Minibinder variants against a DUF4878 domain-containing protein

A loop tryptophan, the largest side chain at the site, marks the surface that this minibinder was modelled against. The target was a DUF4878 domain-containing protein from Prevotellaceae, possibly a single domain of it, and the binder was a helical chain of 74 residues.

Target sequence: MKFHFGKSAMLLSLLLIACNGIHTNDEERLKDNVDSFATAYFNWQYKAALPFCTQESEQWLRYAASNVHQEDVDILRAQDEGASHEINEIVYNKDDSTAYARITVRNFLQMDTIGTAGHIVKEAQIRIPLVLRNKKWLVKMEAPLQNER

Starting binder: MTPEDKREALALLDQLQTELRANGSLSPERLRELRALYASYLLVDVPDDPSFRSMNSEELEAFIDFVRYNVKRQ

Predicted structure:
């Protein structure tokens, strides 16, 4: 059993990896893009986030950059470690060209209230909307990203 | 951004901040230079935005520091 099961399990694992590789390659590219975007965006590095977004998202990155207060910068400089995230779920819409990622973001400076400096949020759930364009999953911002309630 | 471009950007930001602290404001020309640096660094088209002309010294200080923070992390 171990020799035959080991060989069969290895072959089955290789087949599962190959099948998961096809779906996982598209999903892995989606996840890689979300990871790169979230790392940049939630650490207020909006230029670094731009390549992972649609062109129309640029206005929202610009909007975020224009609403920075001195207290925000002081907090960003004082952080020993930046924000971290993990992807909890990917939900694909019926059209196969739009989706969203539900992520958990931790230890991030949240720009939430107009006219006030941001504050560190220990943990929040955030939806990252995505669109498939030219075989690439890109973040499509239609507003500043907000916590789910 | 090349290492030389980064060094020049940081030097310009330091000059702008020194002038802001000394004068309490930046001239329209210096504001255009800051805006140009921001635009070239962040790959965004920053139109002639009246909000840049109306920033008080505290807002300008924060903005210069924010650009510096981002330049340093390039």

All structures here were computed, and every effect on binding is a prediction drawn from them, with nothing measured.

In the starting complex that tryptophan, Trp44, formed a hydrophobic patch with the target's Tyr46, Ala65, Val68 and Val73. The binder's third helix covered this patch and reached the target's Gln70 and Arg77, while its second helix and the following loop lay against the target's Lys47, Glu58 and Arg62. Each round mutated the incumbent, the best binder so far, beginning with the starting design.

The first round, tyrosine 41 to leucine, was worth a look because it impaired predicted binding. The binder's Tyr41, in the second helix, had rested against the target's Lys47, and the variant could not be placed reliably. An aromatic face may suit the long lysine side chain better than a branched aliphatic group does.

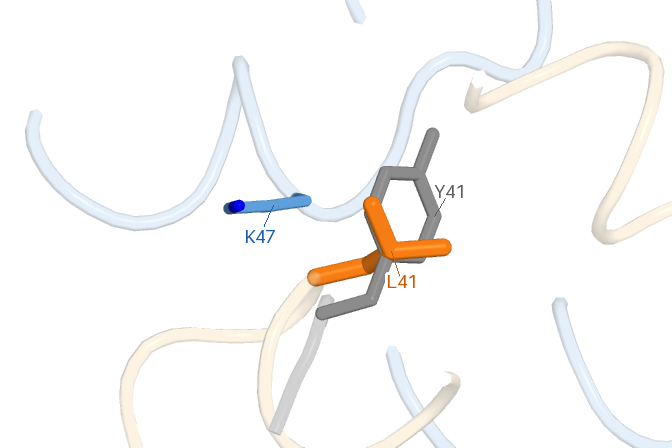
Tyrosine 41 to leucine beside the target's Lys47, with the old side chain gray, the new one orange and the target blue. Throughout, dashed lines are the polar contacts of just the one model drawn; the description keeps to bonds found in a majority of the models.

Basically, phenylalanine 63 to leucine with tyrosine 69 to valine pushed modelled binding downward. In the binder's third helix, Phe63 had no stable contact, whereas Tyr69 hydrogen-bonded to the backbone of the target's Asn43 and leaned on its Leu76. Valine cannot make that side-chain bond, which makes it the likelier cause, but the variant's pose was uncertain and the mutations were not separated.

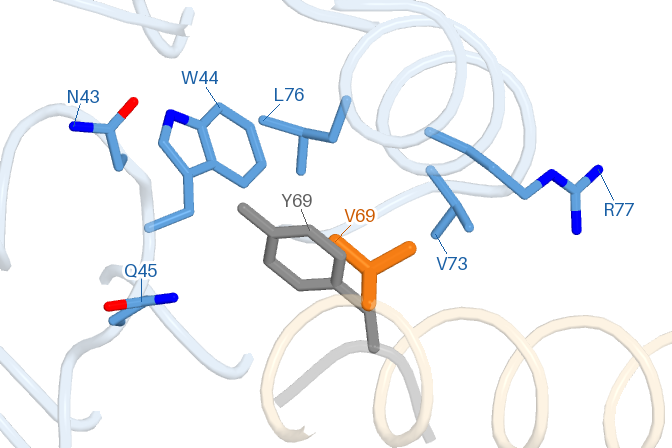
Tyrosine 69 to valine among target residues including Asn43, Trp44, Leu76 and Arg77.

Predicted affinity following aspartate 65 to glycine turned out lower. From the third helix, the binder's Asp65 had hydrogen-bonded to the target's Gln70, touched its Val73 and formed a salt bridge with its Arg77. The variant had no dependable pose, plausibly because glycine removes the carboxylate and also loosens helices.

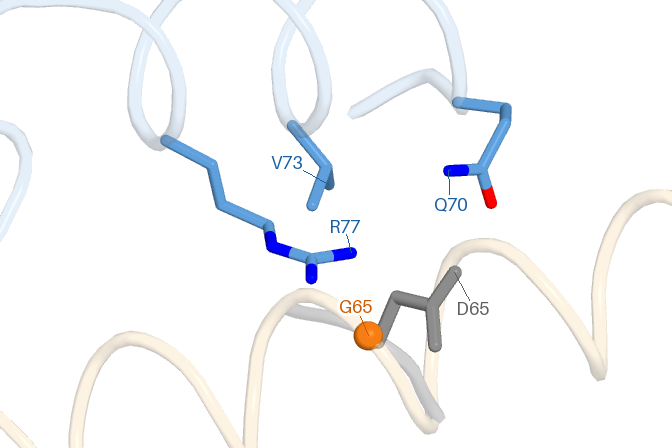
Aspartate 65 to glycine, with the target's Gln70, Val73 and Arg77.

Leucine 42 to tryptophan with valine 44 to phenylalanine impaired computed binding. The binder's Leu42, at the end of the second helix, had lain against the target's Lys47, and the binder's loop residue Val44 against the target's Glu58 and Arg62. The larger rings may have crowded this stretch, though no trustworthy complex emerged and neither could be blamed alone.

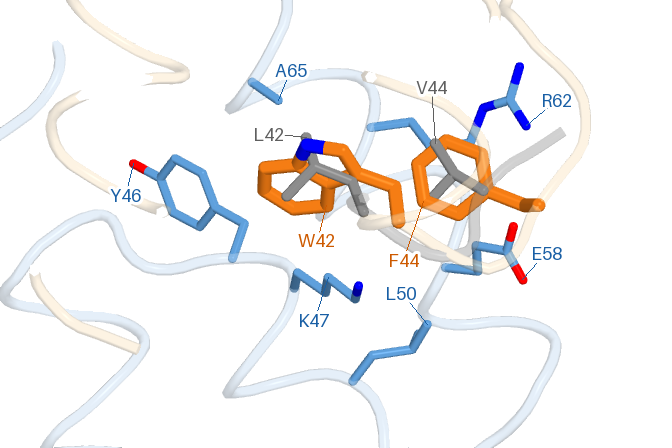
Leucine 42 to tryptophan and valine 44 to phenylalanine, near target residues including Lys47, Leu50, Glu58 and Arg62.

Phenylalanine 66 to proline pushed predicted binding downward. The binder's Phe66 had occupied the hydrophobic patch around the target's Trp44, and without it the placement became uncertain. Proline both removes the ring and interrupts helical hydrogen bonding, so lost packing and a distorted third helix were both plausible causes.

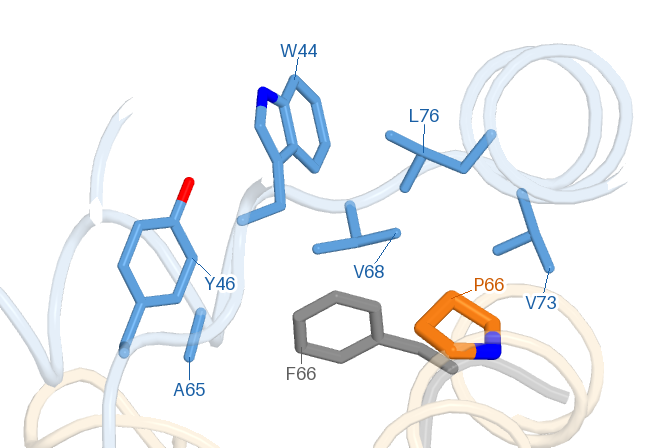
Phenylalanine 66 to proline, laid onto the earlier pose, with target residues including Trp44, Tyr46, Val68 and Val73.

Expected affinity following aspartate 65 to leucine turned out far lower. Leucine could offer neither the hydrogen bond to the target's Gln70 nor the salt bridge to its Arg77, and no clear pose formed. Because leucine is comfortable in helices, the loss pointed to missing polar chemistry more than to helix stability.

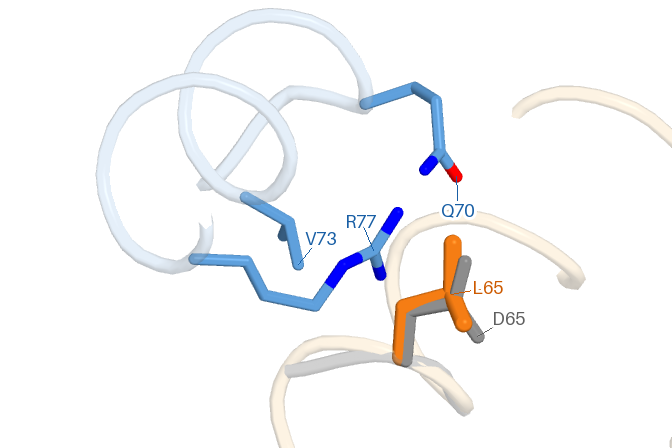
Aspartate 65 to leucine, laid onto the earlier pose, with the target's Gln70, Val73 and Arg77.

Leucine 42 to phenylalanine deserved a look because it severely impaired modelled binding. The leucine's contact with the target's Lys47 gave way to an unresolved arrangement. Both variants with an aromatic residue here had now lost, suggesting that the end of the binder's second helix accommodated rings poorly.

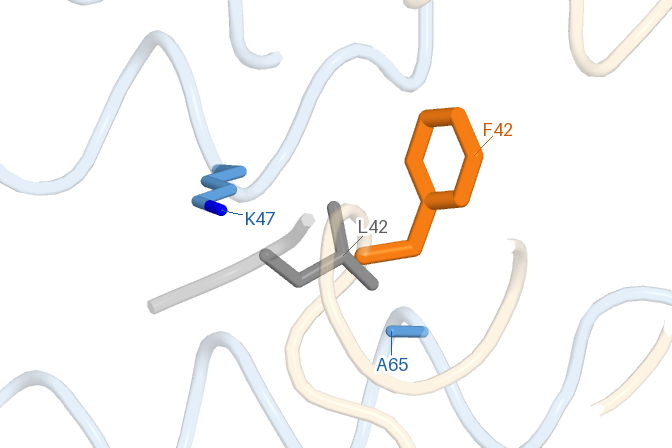
Leucine 42 to phenylalanine, with the target's Lys47 and Ala65.

Basically, tyrosine 41 to proline pushed predicted binding sharply downward. Like leucine earlier, proline removed the ring that had met the target's Lys47 and left the pose in doubt. The larger loss may have reflected added strain on the backbone of the binder's second helix.

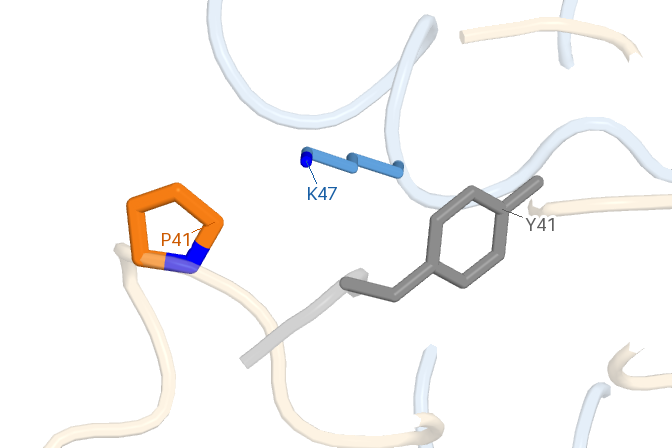
Tyrosine 41 to proline, laid onto the earlier pose, beside the target's Lys47.

Computed affinity following alanine 62 to tyrosine turned out lower. The binder's Ala62, in the third helix, had sat against the target's His69 and Gln70, with a backbone hydrogen bond to the latter. Such a close approach probably left little room for tyrosine, although the variant's placement was too uncertain to confirm a clash.

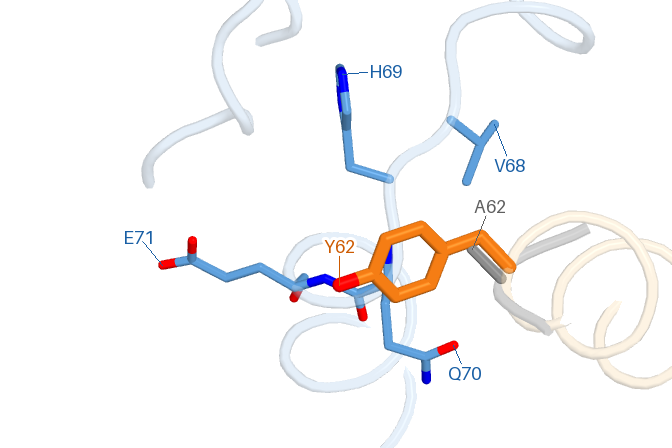
Alanine 62 to tyrosine, laid onto the earlier pose, with the target's Val68, His69, Gln70 and Glu71.

Leucine 43 to valine with asparagine 70 to histidine greatly impaired predicted binding. The binder's loop residue Leu43 had contacted the target's Lys47, while Asn70 in the binder's third helix only grazed the target's Trp44, Gln45 and Tyr46. With no reliable pose, this round alone could not apportion the loss.

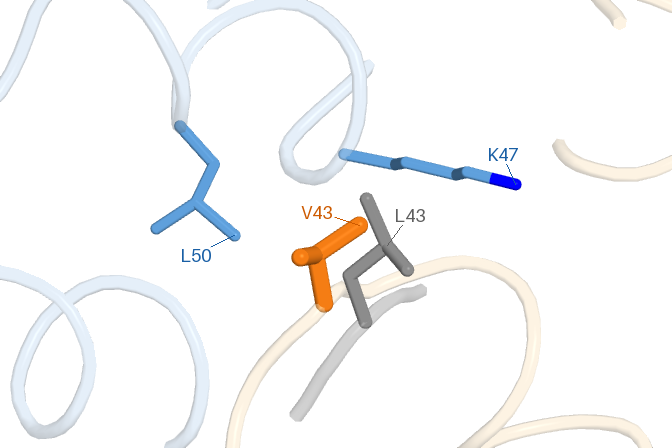
Leucine 43 to valine, laid onto the earlier pose, with the target's Lys47 and Leu50.

Aspartate 65 to asparagine pushed expected binding downward. Asparagine keeps aspartate's size and can hydrogen-bond, but lacks the charge for a salt bridge with the target's Arg77. This variant also found no settled position, and together with the glycine and leucine results it suggested that the negative charge mattered.

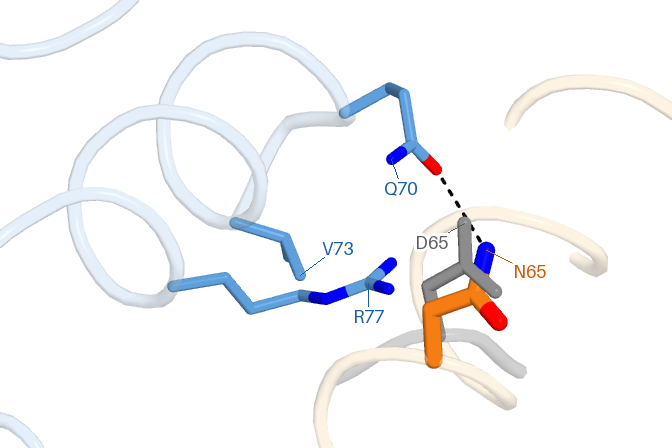
Aspartate 65 to asparagine, with the target's Gln70, Val73 and Arg77.

Modelled affinity following aspartate 45 to alanine with phenylalanine 66 to tyrosine turned out lower. The binder's loop residue Asp45 had only brushed the target's Glu58 and Arg62, whereas the binder's Phe66 sat in the hydrophobic patch. Burying a hydroxyl there could be costly, but the pose was doubtful and the lost loop charge might also have contributed.

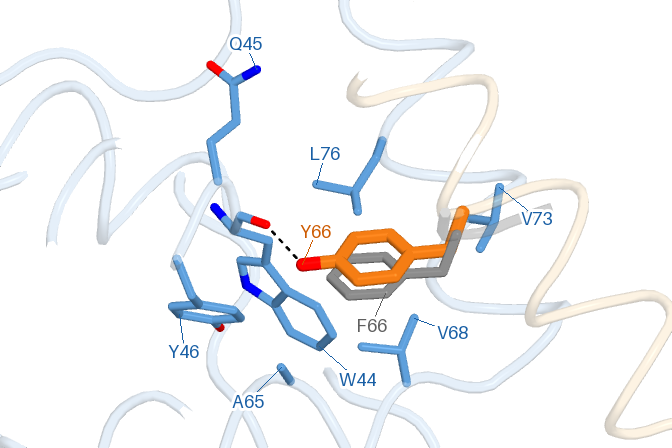
Phenylalanine 66 to tyrosine among target residues including Trp44, Tyr46, Ala65, Val68 and Val73.

Aspartate 45 to glutamate with glutamate 61 to arginine impaired computed binding. Both binder residues had been peripheral, Asp45 near the target's Glu58 and Arg62, and Glu61, in the third helix, near the target's Gln70. Those faint contacts did not explain the loss, and the variant could not be positioned with confidence. The starting design remained the incumbent.

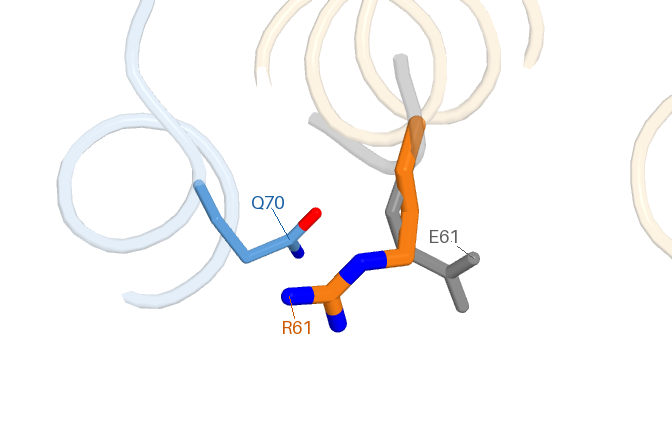
Glutamate 61 to arginine beside the target's Gln70.

Basically, leucine 43 to valine on its own pushed predicted binding upward, and it was carried forward. This loop position gave up its contact with the target's Lys47 and made no steady new one. Elsewhere, the binder's Arg73 gained a hydrogen bond to the backbone of the target's Leu76, while the binder's Asp65 came near the like-charged target Asp74. The smaller residue may have let the binder settle differently. The result also implicated histidine 70, alone or in combination, in the earlier paired loss.

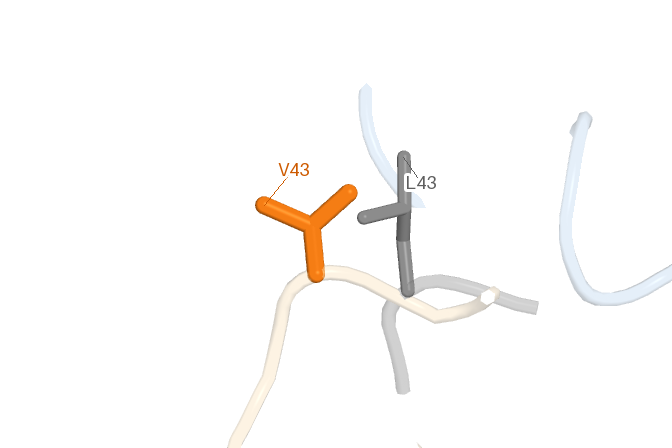
Leucine 43 to valine, with the old binder laid onto the new pose and no target residue close enough to draw.

Expected affinity following arginine 73 to methionine turned out lower than the new incumbent's. The binder's Arg73, in the third helix, had hydrogen-bonded to the target backbone at Leu76 and Gln79, whereas methionine simply rested against the target's Gln45. That contact apparently did not make up for the lost hydrogen-bond donors.

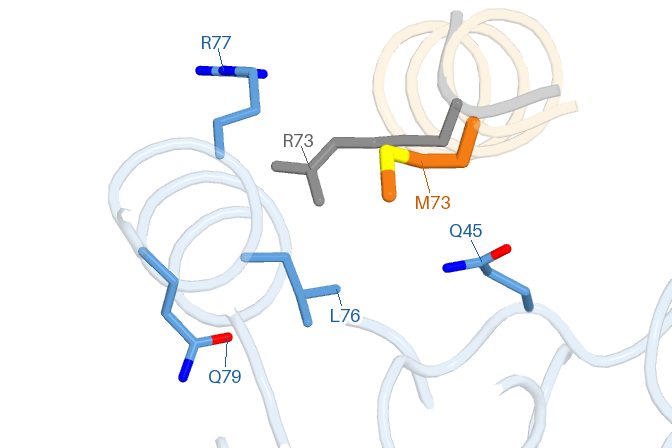
Arginine 73 to methionine, with the target's Gln45, Leu76, Arg77 and Gln79.

Phenylalanine 63 to histidine was worth a look because it greatly improved predicted binding, and it joined the incumbent. The phenylalanine had only skimmed the target's Ala65, while histidine settled against the target's Val68. In the binder's second helix, Ala39 and Leu42 gained backbone hydrogen bonds to the target's Lys47, and Leu42 also met the target's Ala65. A smaller, more polar ring seemed to let both helices seat more closely.

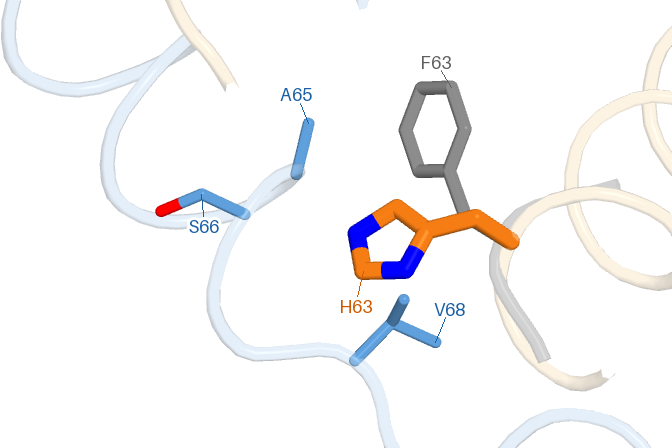
Phenylalanine 63 to histidine, with the target's Ala65, Ser66 and Val68.

Valine 46 to tyrosine pushed modelled binding downward. Either residue at this binder loop position lay against the target's Arg62, but with tyrosine the binder's Val44 and His63 lost their respective contacts with the target's Leu50 and Val68. The extra bulk probably displaced other parts of the interface.

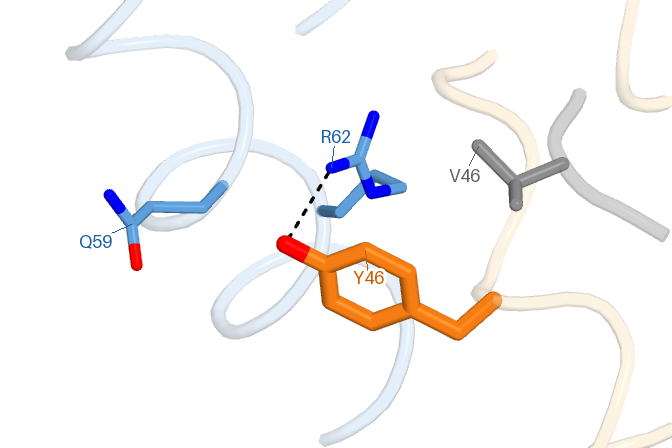
Valine 46 to tyrosine, with the old binder laid onto the new pose, near the target's Gln59 and Arg62.

Predicted affinity following arginine 30 to lysine with lysine 72 to glutamate turned out higher, and both were kept. Binder position 30, in the second helix, had no lasting target contact before or after. In the third helix, Glu72 replaced an unengaged lysine and formed a salt bridge with the target's Arg77. That arginine also gained a backbone hydrogen bond with the binder's Asp65 and contact with its Tyr69, although the binder's Phe66 lost touch with the target's Leu76. The charge reversal was the likelier cause, but it was not tested alone.

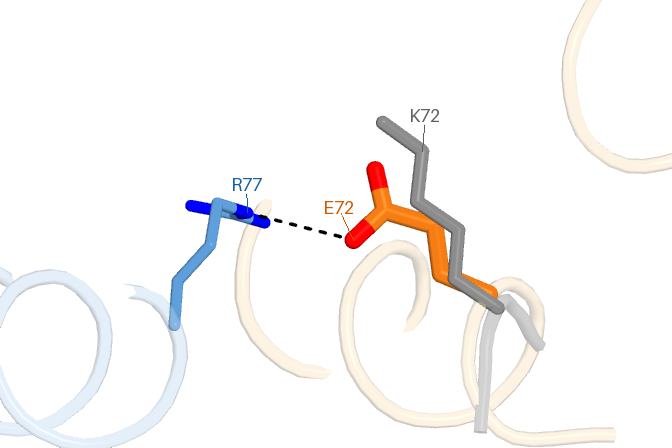
Lysine 72 to glutamate beside the target's Arg77.

Aspartate 49 to glutamate merited a look because it severely impaired computed binding. The binder's loop residue Asp49 had formed a salt bridge with the target's Arg62, whereas glutamate held no steady contact. The binder's Leu42, Val44 and His63 also parted from the target's Ala65, Glu58 and Val68, respectively, though the binder's Tyr38 gained a hydrogen bond to that alanine's backbone. With charge unchanged, the extra methylene presumably upset the loop's geometry.

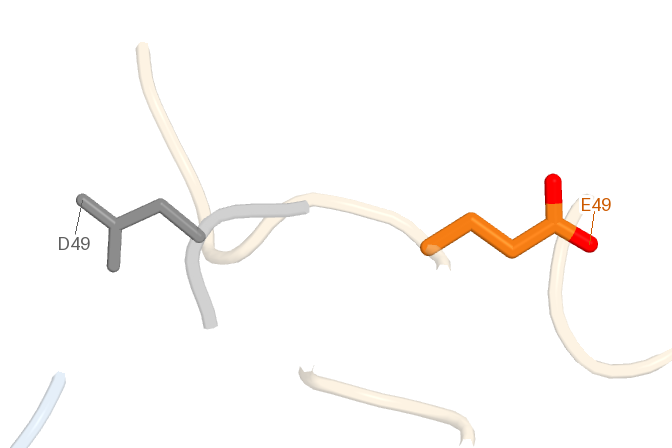
Aspartate 49 to glutamate, with the old binder laid onto the new pose and no target residue near enough to draw.

The best design overall carried arginine 30 to lysine, leucine 43 to valine, phenylalanine 63 to histidine and lysine 72 to glutamate. It was predicted to bind far better than the start, with a confidently modelled interface.

Final binder: MTPEDKREALALLDQLQTELRANGSLSPEKLRELRALYASYLVVDVPDDPSFRSMNSEELEAHIDFVRYNVERQ

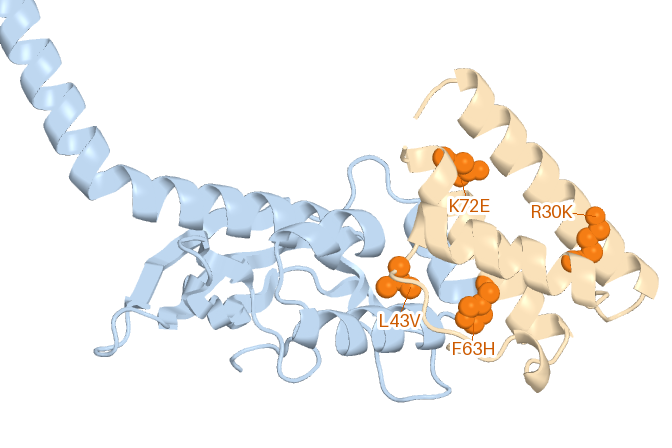
The whole final complex, with the target pale blue, the binder pale orange and the side chains that differ from the start as orange spheres.

On the binder's third helix, the predictions favored Phe66 in the hydrophobic patch around the target's Trp44, a small residue at 62, and histidine at 63, which in the final model also hydrogen-bonded to the backbone of the target's Ser66. They favored acidic residues at binder positions 65 and 72 facing the target's Arg77, and hydrogen-bond donors, Tyr69 and Arg73, reaching the target's backbone. Like charges remained close between the binder's Asp65 and the target's Asp74, and between the binder's Arg68 and the target's Arg77.

Along the binder's second helix and loop, the predictions favored keeping Tyr41 and Leu42, with backbone hydrogen bonds to the target's Lys47. Compact valines at binder positions 43, 44 and 46 together covered the target's Leu50, Glu58, Leu61 and Arg62 in the final model, and the binder's short Asp49 paired with that arginine. The predictions weighed against prolines in the contacting helices, neutral replacements at binder position 65, a longer acid at 49, and aromatic bulk at 42, 46 or 62.